Side-chain preferences of an antibody Fv against DsrE

An exposed glutamate on the sulfur reduction protein DsrE, from Pseudomonadota, met both chains of the starting antibody Fv. It lay in a loop, within a site rich in acidic side chains. All structures here were computed, and their consequences for binding are predictions that no experiment has tested.

Target sequence: MILFILNNQPYDGSDKTYNALRLIKNVHQKGEEVNVFLMSDAVDLAREATQKPDFYDYDLVAMLKALYDDGADLKVCGTCMARCGINKNQPYFSDDVKGTMDILGDWTIAATKVVTF

Starting design: VH: EVKLVESGPELKKPGETVKISCKASGFTFTRSASNWVKQAPGKGLKWMGWIDVGTGKPTYADDFKGRFAFSLETSASTAYLQINNLKNEDTATYFCARGKGRRSPLDYWGQGTTLTVSS VL: DIVMTQAPATLSVTPGDRVSLSCRASQSIYNYLYWYQQKSHESPRLLLKYIFLPVSGIPSRFSGSGSGSDFTLTINSVEPEDVGMYYCQNYKNGRFTFGGGTKLEIK

Backbone model:
Amino acid sequence: MILFILNNQPYDGSDKTYNALRLIKNVHQKGEEVNVFLMSDAVDLAREATQKPDFYDYDLVAMLKALYDDGADLKVCGTCMARCGINKNQPYFSDDVKGTMDILGDWTIAATKVVTF
Amino acid sequence: EVKLVESGPELKKPGETVKISCKASGFTFTRSASNWVKQAPGKGLKWMGWIDVGTGKPTYADDFKGRFAFSLETSASTAYLQINNLKNEDTATYFCARGKGRRSPLDYWGQGTTLTVSS
Amino acid sequence: DIVMTQAPATLSVTPGDRVSLSCRASQSIYNYLYWYQQKSHESPRLLLKYIFLPVSGIPSRFSGSGSGSDFTLTINSVEPEDVGMYYCQNYKNGRFTFGGGTKLEIK
């Protein structure tokens, strides 16, 4: 299994999230099991309400959703989801995407490779 | 919902051929590996091999080279196990099972197809 | 090829017991070690992957440990529904190999 840890806010003016999702897709298409853990500002990537800005060419939320629907294991840092206070009730892809540091630790130990963006 | 549905029980005589089907739904079939597992009555699980659904290339365990053939009907999301020149020792339950990747464990299993080979 | 040896062949226990099921590989393996449960007249189900990582829906009483060639499935407090066969499985060099299984039964 290959673990991807994403930290950057989607649509932050960089290509970091786009490049992460491209690599994850490519690795998944090559037949590897992929696990994706969203931390810090990257937690917005799994939120259904996150919208592509008009100036951006790629729907990053849709790209992650496609990987999730194709069987990638996705977890979102629970502490990071809660830290903004007001966004606690924002819908995510599924109720079972909530992740913990214990889950991340287990995934890190089990992974053959860990890649961070 | 991920589902693997196998064809019904088979009763055969030695020397005949059987073809067991495994229909997949609820996942991207072309991004998976279809595995076949034999369980003789009262015995343990024996991995027979797998077929890469994306490439159509089979891999057979050593004991299953020759009379055994894996195939696909990708348009129907279906994998097949064919056993030629049936022998009494082919009497078993045959499971299809899915792996998420080439090295991944078998996370979803069919219900099993019971094959009886007797004179 | 790798031979996977499970012990004991049968384990008779009382509900609430802590039990350990052994799986040994004929040579050292990486972390491609998986555990399955098969109840009577059912298909196998995946319990643990990569030695210790539980799949969704598996009770927390199941845990995995080990490295190299020696691996253990532990059930911290056995429940009556845990009766069945337990198989380890390894992946190496394009091939999967199951162990012979351990039967767990209630006294």

Heavy- and light-chain residues carry the prefixes H: and L:, and target residues carry none. Numbering is sequential along each chain, not by an antibody scheme.

The first variant combined R to Y at position H:31 with F to K at position L:52. In CDR-H1, H:R31 had touched Q29 and formed a salt bridge with D70, while L:F52 in CDR-L2 had rested against D106, I109 and A110. Predicted affinity fell sharply, and no reliable pose emerged. Lysine probably replaced the ring poorly on a partly nonpolar patch, although neither mutation was isolated.

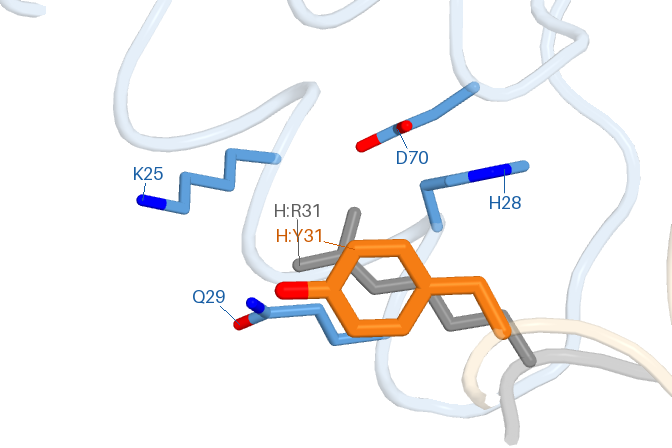
R to Y at position H:31 is shown with the old side chain gray, the new one orange, and target K25, H28, Q29 and D70 blue. Only one of the repeated predictions is pictured each time, with dashes for its possible hydrogen bonds; the text follows the consensus of the predictions, so the two can differ.

The next variant made G to D at position H:101, Y to V at L:30 and F to R at L:52. The glycine, in CDR-H3, had grazed G31; the tyrosine, in CDR-L1, had contacted T112; and the phenylalanine had covered the I109 patch. The set was computed to be strongly unfavorable. No dependable complex remained, perhaps because the ring was again lost or because aspartate approached an acidic loop.

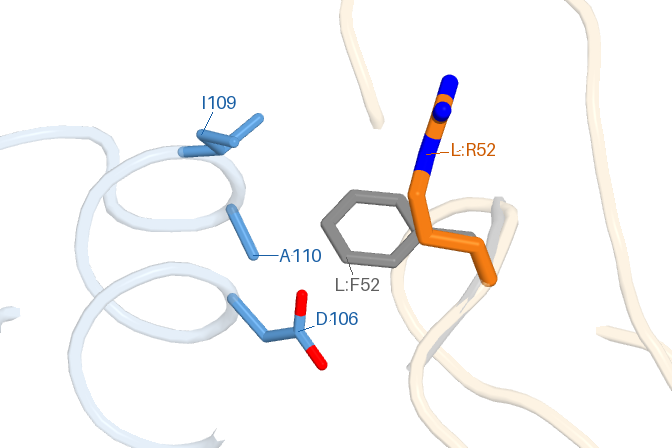
F to R at position L:52 is overlaid on the earlier pose beside D106, I109 and A110.

Two aromatic exchanges followed, F to Y at position H:29 and Y to F at L:32. H:F29 had lacked steady contact, and L:Y32 had only brushed T112. The modelled interface improved, making this the working design. L:F32 settled against T112, possibly fitting closer without its hydroxyl, and L:L53 reached D106. H:Y29 made no steady contact, and H:T28 and H:R31 lost their bonds to D70, so the contacts explained the gain only partly.

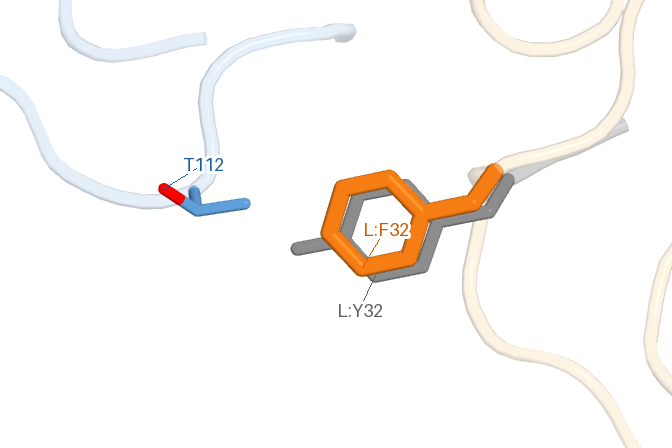
Y to F at position L:32 is shown beside T112.

Another variant introduced T to N at position H:30, R to Y at H:31 and G to A at H:101. The threonine had skimmed D70, the arginine had leaned on Q29, and the glycine had grazed G31 and E33. Predicted affinity rose, and all three were kept. H:N30 hydrogen-bonded to D70, while H:Y31 lay against H28 and Q29 and bonded to the latter. H:A101 made only light contact, but H:R103 gained bonds to the backbone of K30 and G31. These gains apparently outweighed bonds lost by H:R102, H:S104 and L:K49. The tolerance of H:Y31 here also pointed to L:K52 as the first variant's likelier liability.

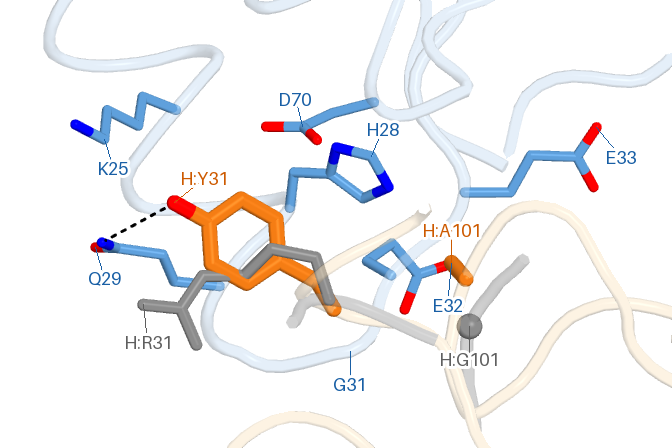
R to Y at position H:31 and G to A at H:101 appear near H28, Q29, G31 and E33.

Next came T to Y at position H:28, N to Y at H:30 and R to H at H:102. H:T28 had brushed D69 and D70, H:N30 had bonded to D70, and H:R102 had engaged G31 and the K30 backbone. The modelled interaction became much weaker, with no trustworthy pose. Two added rings may have crowded the surface around D70.

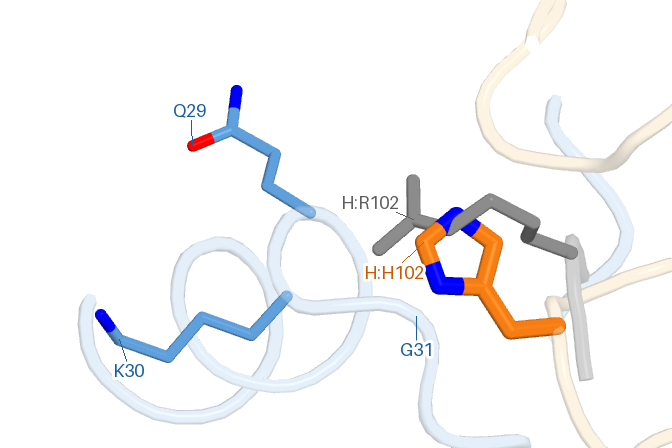
R to H at position H:102 is shown with Q29, K30 and G31.

In the light chain, Y to P at position L:30 accompanied Y to R at L:50. L:Y30 had contacted T112, and L:Y50 had lain against M1 and E33, hydrogen-bonding to that central glutamate. The pair was expected to hurt badly, and the Fv could not be placed reliably. Arginine's charge presumably could not replace the ring's fit, though proline might also have distorted CDR-L1.

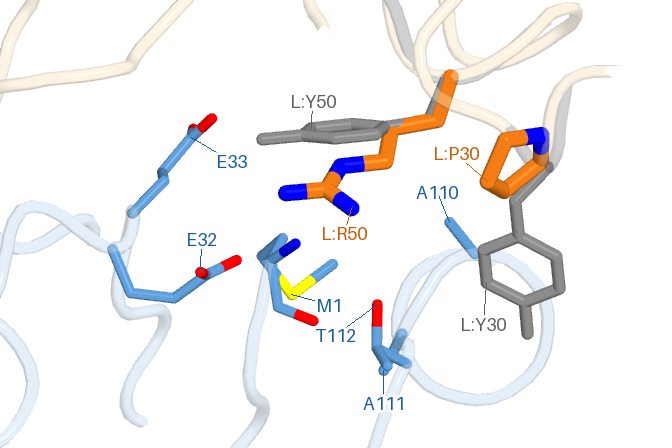
Y to R at position L:50 and Y to P at L:30 are overlaid on the earlier pose near M1, E33 and T112.

A heavy-chain variant made Y to F at position H:29, R to L at H:102 and R to N at H:103. By then H:Y29 rested on D69, D70 and G71. Both arginines had engaged K30 and G31, and H:R103 had formed a salt bridge with E32. The modelled interface deteriorated. H:F29 lacked steady contact, H:N30 lost its bond to D70, and H:L102 stayed on G31. H:N103 hydrogen-bonded along the loop but could not pair charges with E32. Either that loss or the loosening of CDR-H1 could have been responsible.

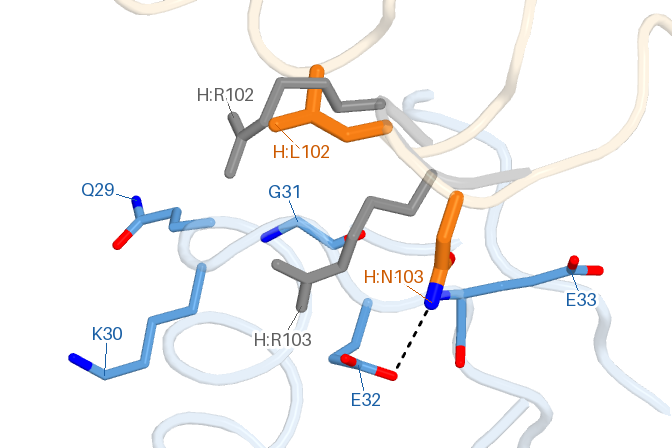
R to N at position H:103 and R to L at H:102 are drawn with Q29 through E33.

R to L at position H:102 was then combined with R to K at H:103 and S to A at H:104. The arginines had held the K30 to E32 stretch, whereas the serine had scarcely reached E33. This combination was computed to be favorable and became the working design. H:K103 preserved the E32 salt bridge and the backbone bond to G31, H:L102 lay on G31, and both H:A101 and H:A104 fitted against E33. Retaining a positive charge while tightening the packing plausibly suited this loop.

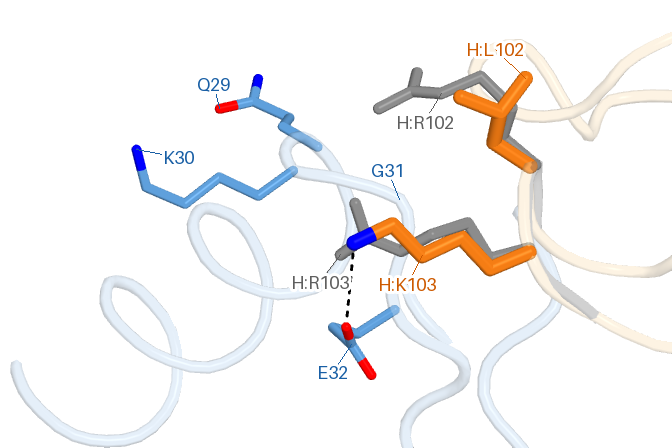
R to K at position H:103 and R to L at H:102 are drawn with Q29 through E32.

The following variant carried N to T at position H:30, K to E at H:57 and N to D at L:93. H:N30 now only grazed D70, and the others, in CDR-H2 and CDR-L3, had no steady contact. Predicted affinity was essentially unchanged, and the mutations were not adopted. H:T30 hydrogen-bonded to D70 without evident benefit, while the new acids stayed out of the interface.

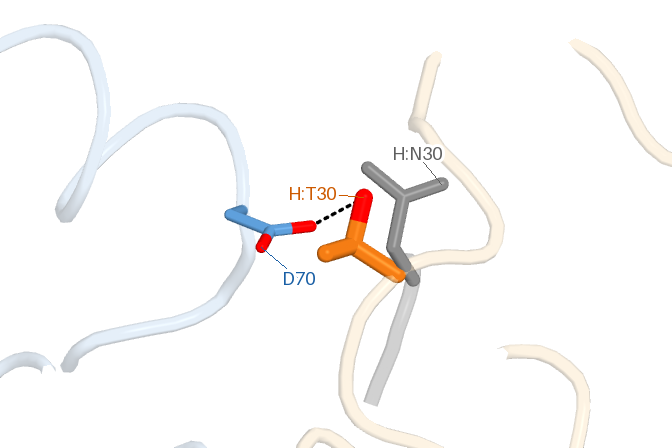
N to T at position H:30 is shown beside D70.

L to V at position H:102 was paired with K to D at framework position L:49. The leucine had covered G31, and the lysine had formed a salt bridge with E33. The modelled interaction weakened greatly, leaving no credible pose. Repulsion between the new aspartate and E33 seemed the likeliest cause, although valine was not tested alone.

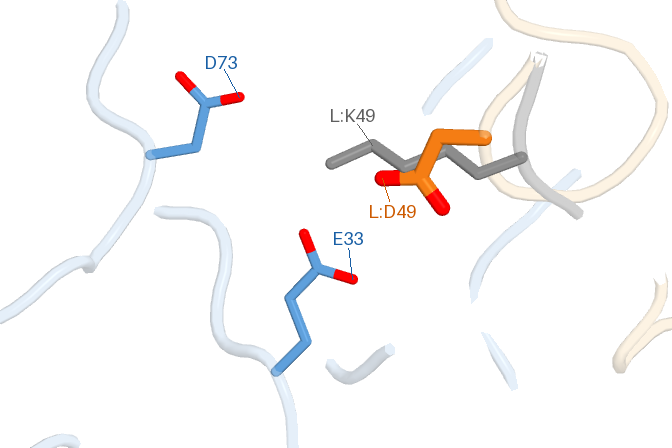
K to D at position L:49 is overlaid on the earlier pose with E33 and D73.

N to T at position H:30 and N to D at L:93 returned alongside I to V at L:51. Of the old residues, only H:N30 had even a light steady contact, with D70. The result was computed to be about neutral, so the working design stood. H:T30 bonded to D70 through backbone and side chain, and the others remained unengaged, suggesting that asparagine and threonine served similarly at H:30.

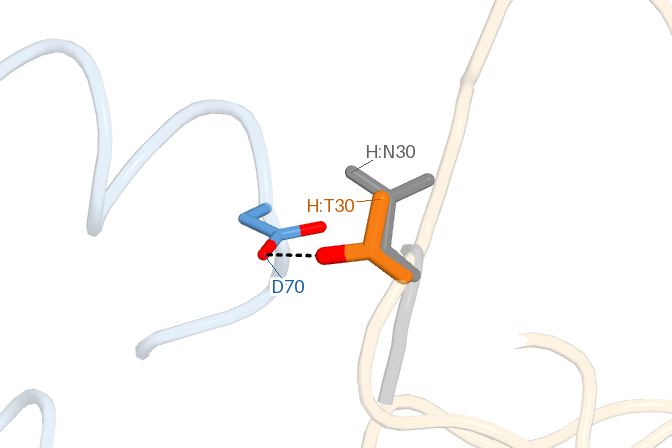
D70 is drawn next to the N to T mutation at position H:30.

A further variant made A to S at position H:101, Y to G at L:30 and Y to N at L:91. The alanine had pressed on E33, L:Y30 had skimmed A111 and T112, and L:Y91 had lacked steady contact. Predicted affinity fell. H:S101 bonded to the backbone of G31 and E33, and L:Y50 to that of M1, while neither new light-chain residue engaged. These contacts did not explain the decline; the lost rings may have supported the binder's own loops.

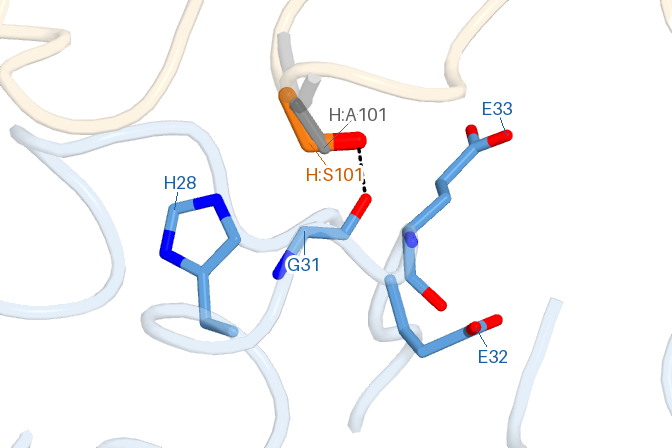
A to S at position H:101 is shown among H28, G31, E32 and E33.

T to E at position H:28 came with A to Y at H:104 and Y to W at L:30. The threonine had bonded to the D69 backbone, the alanine had sat against E33, and the tyrosine had brushed A111 and T112. The modelled interface deteriorated severely. The Fv took a different pose, with H:Y104 bonded to D106, L:W30 against E32 and H:E28 unengaged. The larger rings may not have fitted the earlier arrangement, and D69 and D70 may have repelled the glutamate.

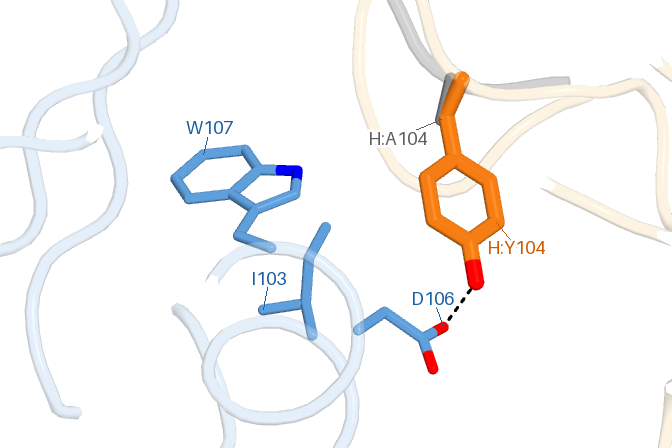
A to Y at position H:104 appears near target I103, D106 and W107, with the old binder overlaid on the new pose.

A to S at position H:101 was next joined to Y to R at L:50. Both old residues had contacted E33, and the tyrosine had also touched M1. Predicted affinity dropped steeply, and no pose was convincing. Because serine had earlier allowed a defined complex, whereas neither variant with L:R50 did, the arginine was the stronger suspect.

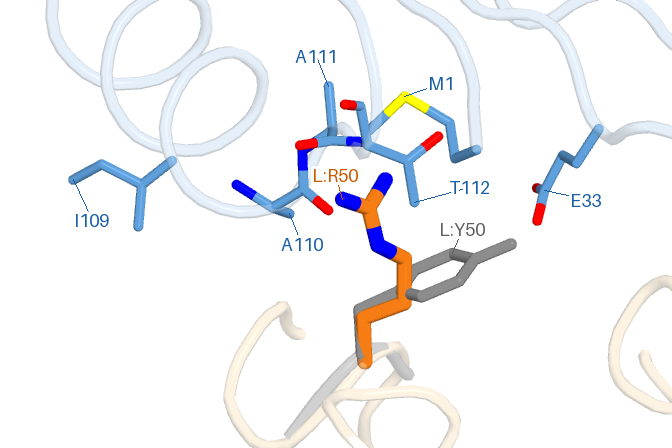
Y to R at position L:50 is overlaid on the earlier pose near M1, E33 and I109 through T112.

Three starting residues were restored by Y to R at position H:31, A to G at H:101 and L to R at H:102. The tyrosine had contacted H28, Q29 and D70, the alanine E33, and the leucine G31. Together the reversions were expected to hurt greatly. H:R31 touched only Q29, H:G101 merely grazed the loop, and H:Y29 shifted from D70 and G71 toward K25. H:R102 bonded to the K30 and G31 backbone, which apparently could not offset the lost packing.

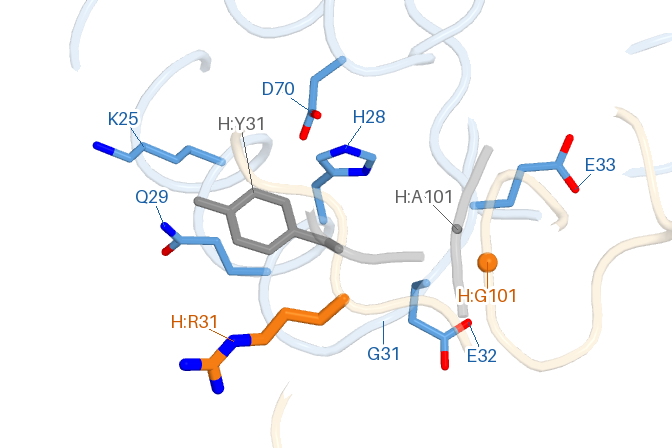
Y to R at position H:31 and A to G at H:101 appear near H28, Q29, E33 and D70.

K to Q at position H:100 was tested with Y to R at L:30. The lysine had rested on G71 and bonded through its backbone to H28, while the tyrosine had lightly touched A111 and T112. The pair was computed to be highly unfavorable and gave no reliable pose. Removing a positive charge near the acidic surface may have mattered, but so may losing L:Y30.

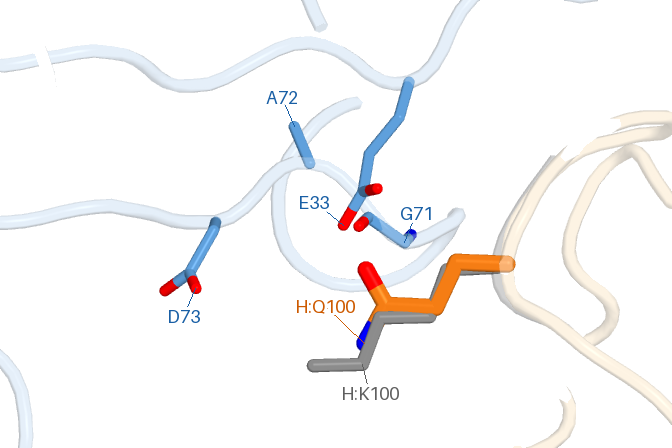
K to Q at position H:100 is overlaid on the earlier pose with E33, G71, A72 and D73.

The best design overall was therefore the eighth variant, carrying H:Y29, H:N30, H:Y31, H:A101, H:L102, H:K103, H:A104 and L:F32. Its modelled interaction was far stronger than that of the start, although the interface was predicted with only moderate confidence.

Final design: VH: EVKLVESGPELKKPGETVKISCKASGFTYNYSASNWVKQAPGKGLKWMGWIDVGTGKPTYADDFKGRFAFSLETSASTAYLQINNLKNEDTATYFCARGKALKAPLDYWGQGTTLTVSS VL: DIVMTQAPATLSVTPGDRVSLSCRASQSIYNFLYWYQQKSHESPRLLLKYIFLPVSGIPSRFSGSGSGSDFTLTINSVEPEDVGMYYCQNYKNGRFTFGGGTKLEIK

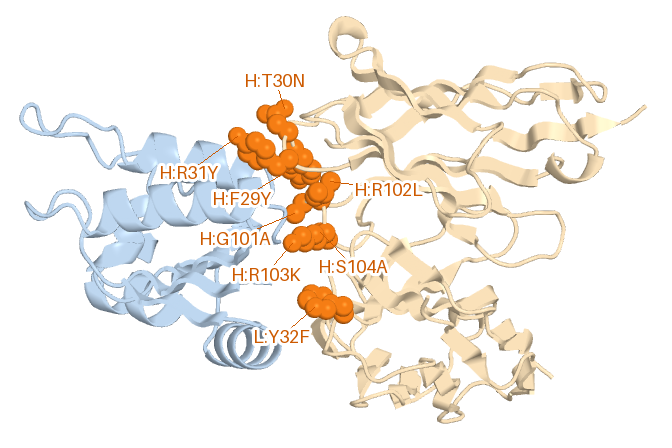
The whole final complex is shown with the target pale blue, the binder pale orange, and side chains that differ from the start as orange spheres.

The predictions favored a binder that enclosed the G31 to E33 loop. Positive side chains at H:103 and L:49 paired with E32 and E33, tyrosine at L:50 met M1 and E33, alanines at H:101 and H:104 fitted against E33, and leucine at H:102 covered G31. Aromatic residues held both flanks, with H:Y29 on D69 to G71, H:Y31 on H28 and Q29, and L:F52 on the helix around I109. Either asparagine or threonine suited H:30. Since mutations always came in groups, each preference remained an inference. On that basis, the predictions favored keeping H:K100 and L:Y30, and avoiding acids opposite the target's carboxylates, bulky rings at H:28, H:30 and H:104, and charged replacements for the rings at L:50 and L:52.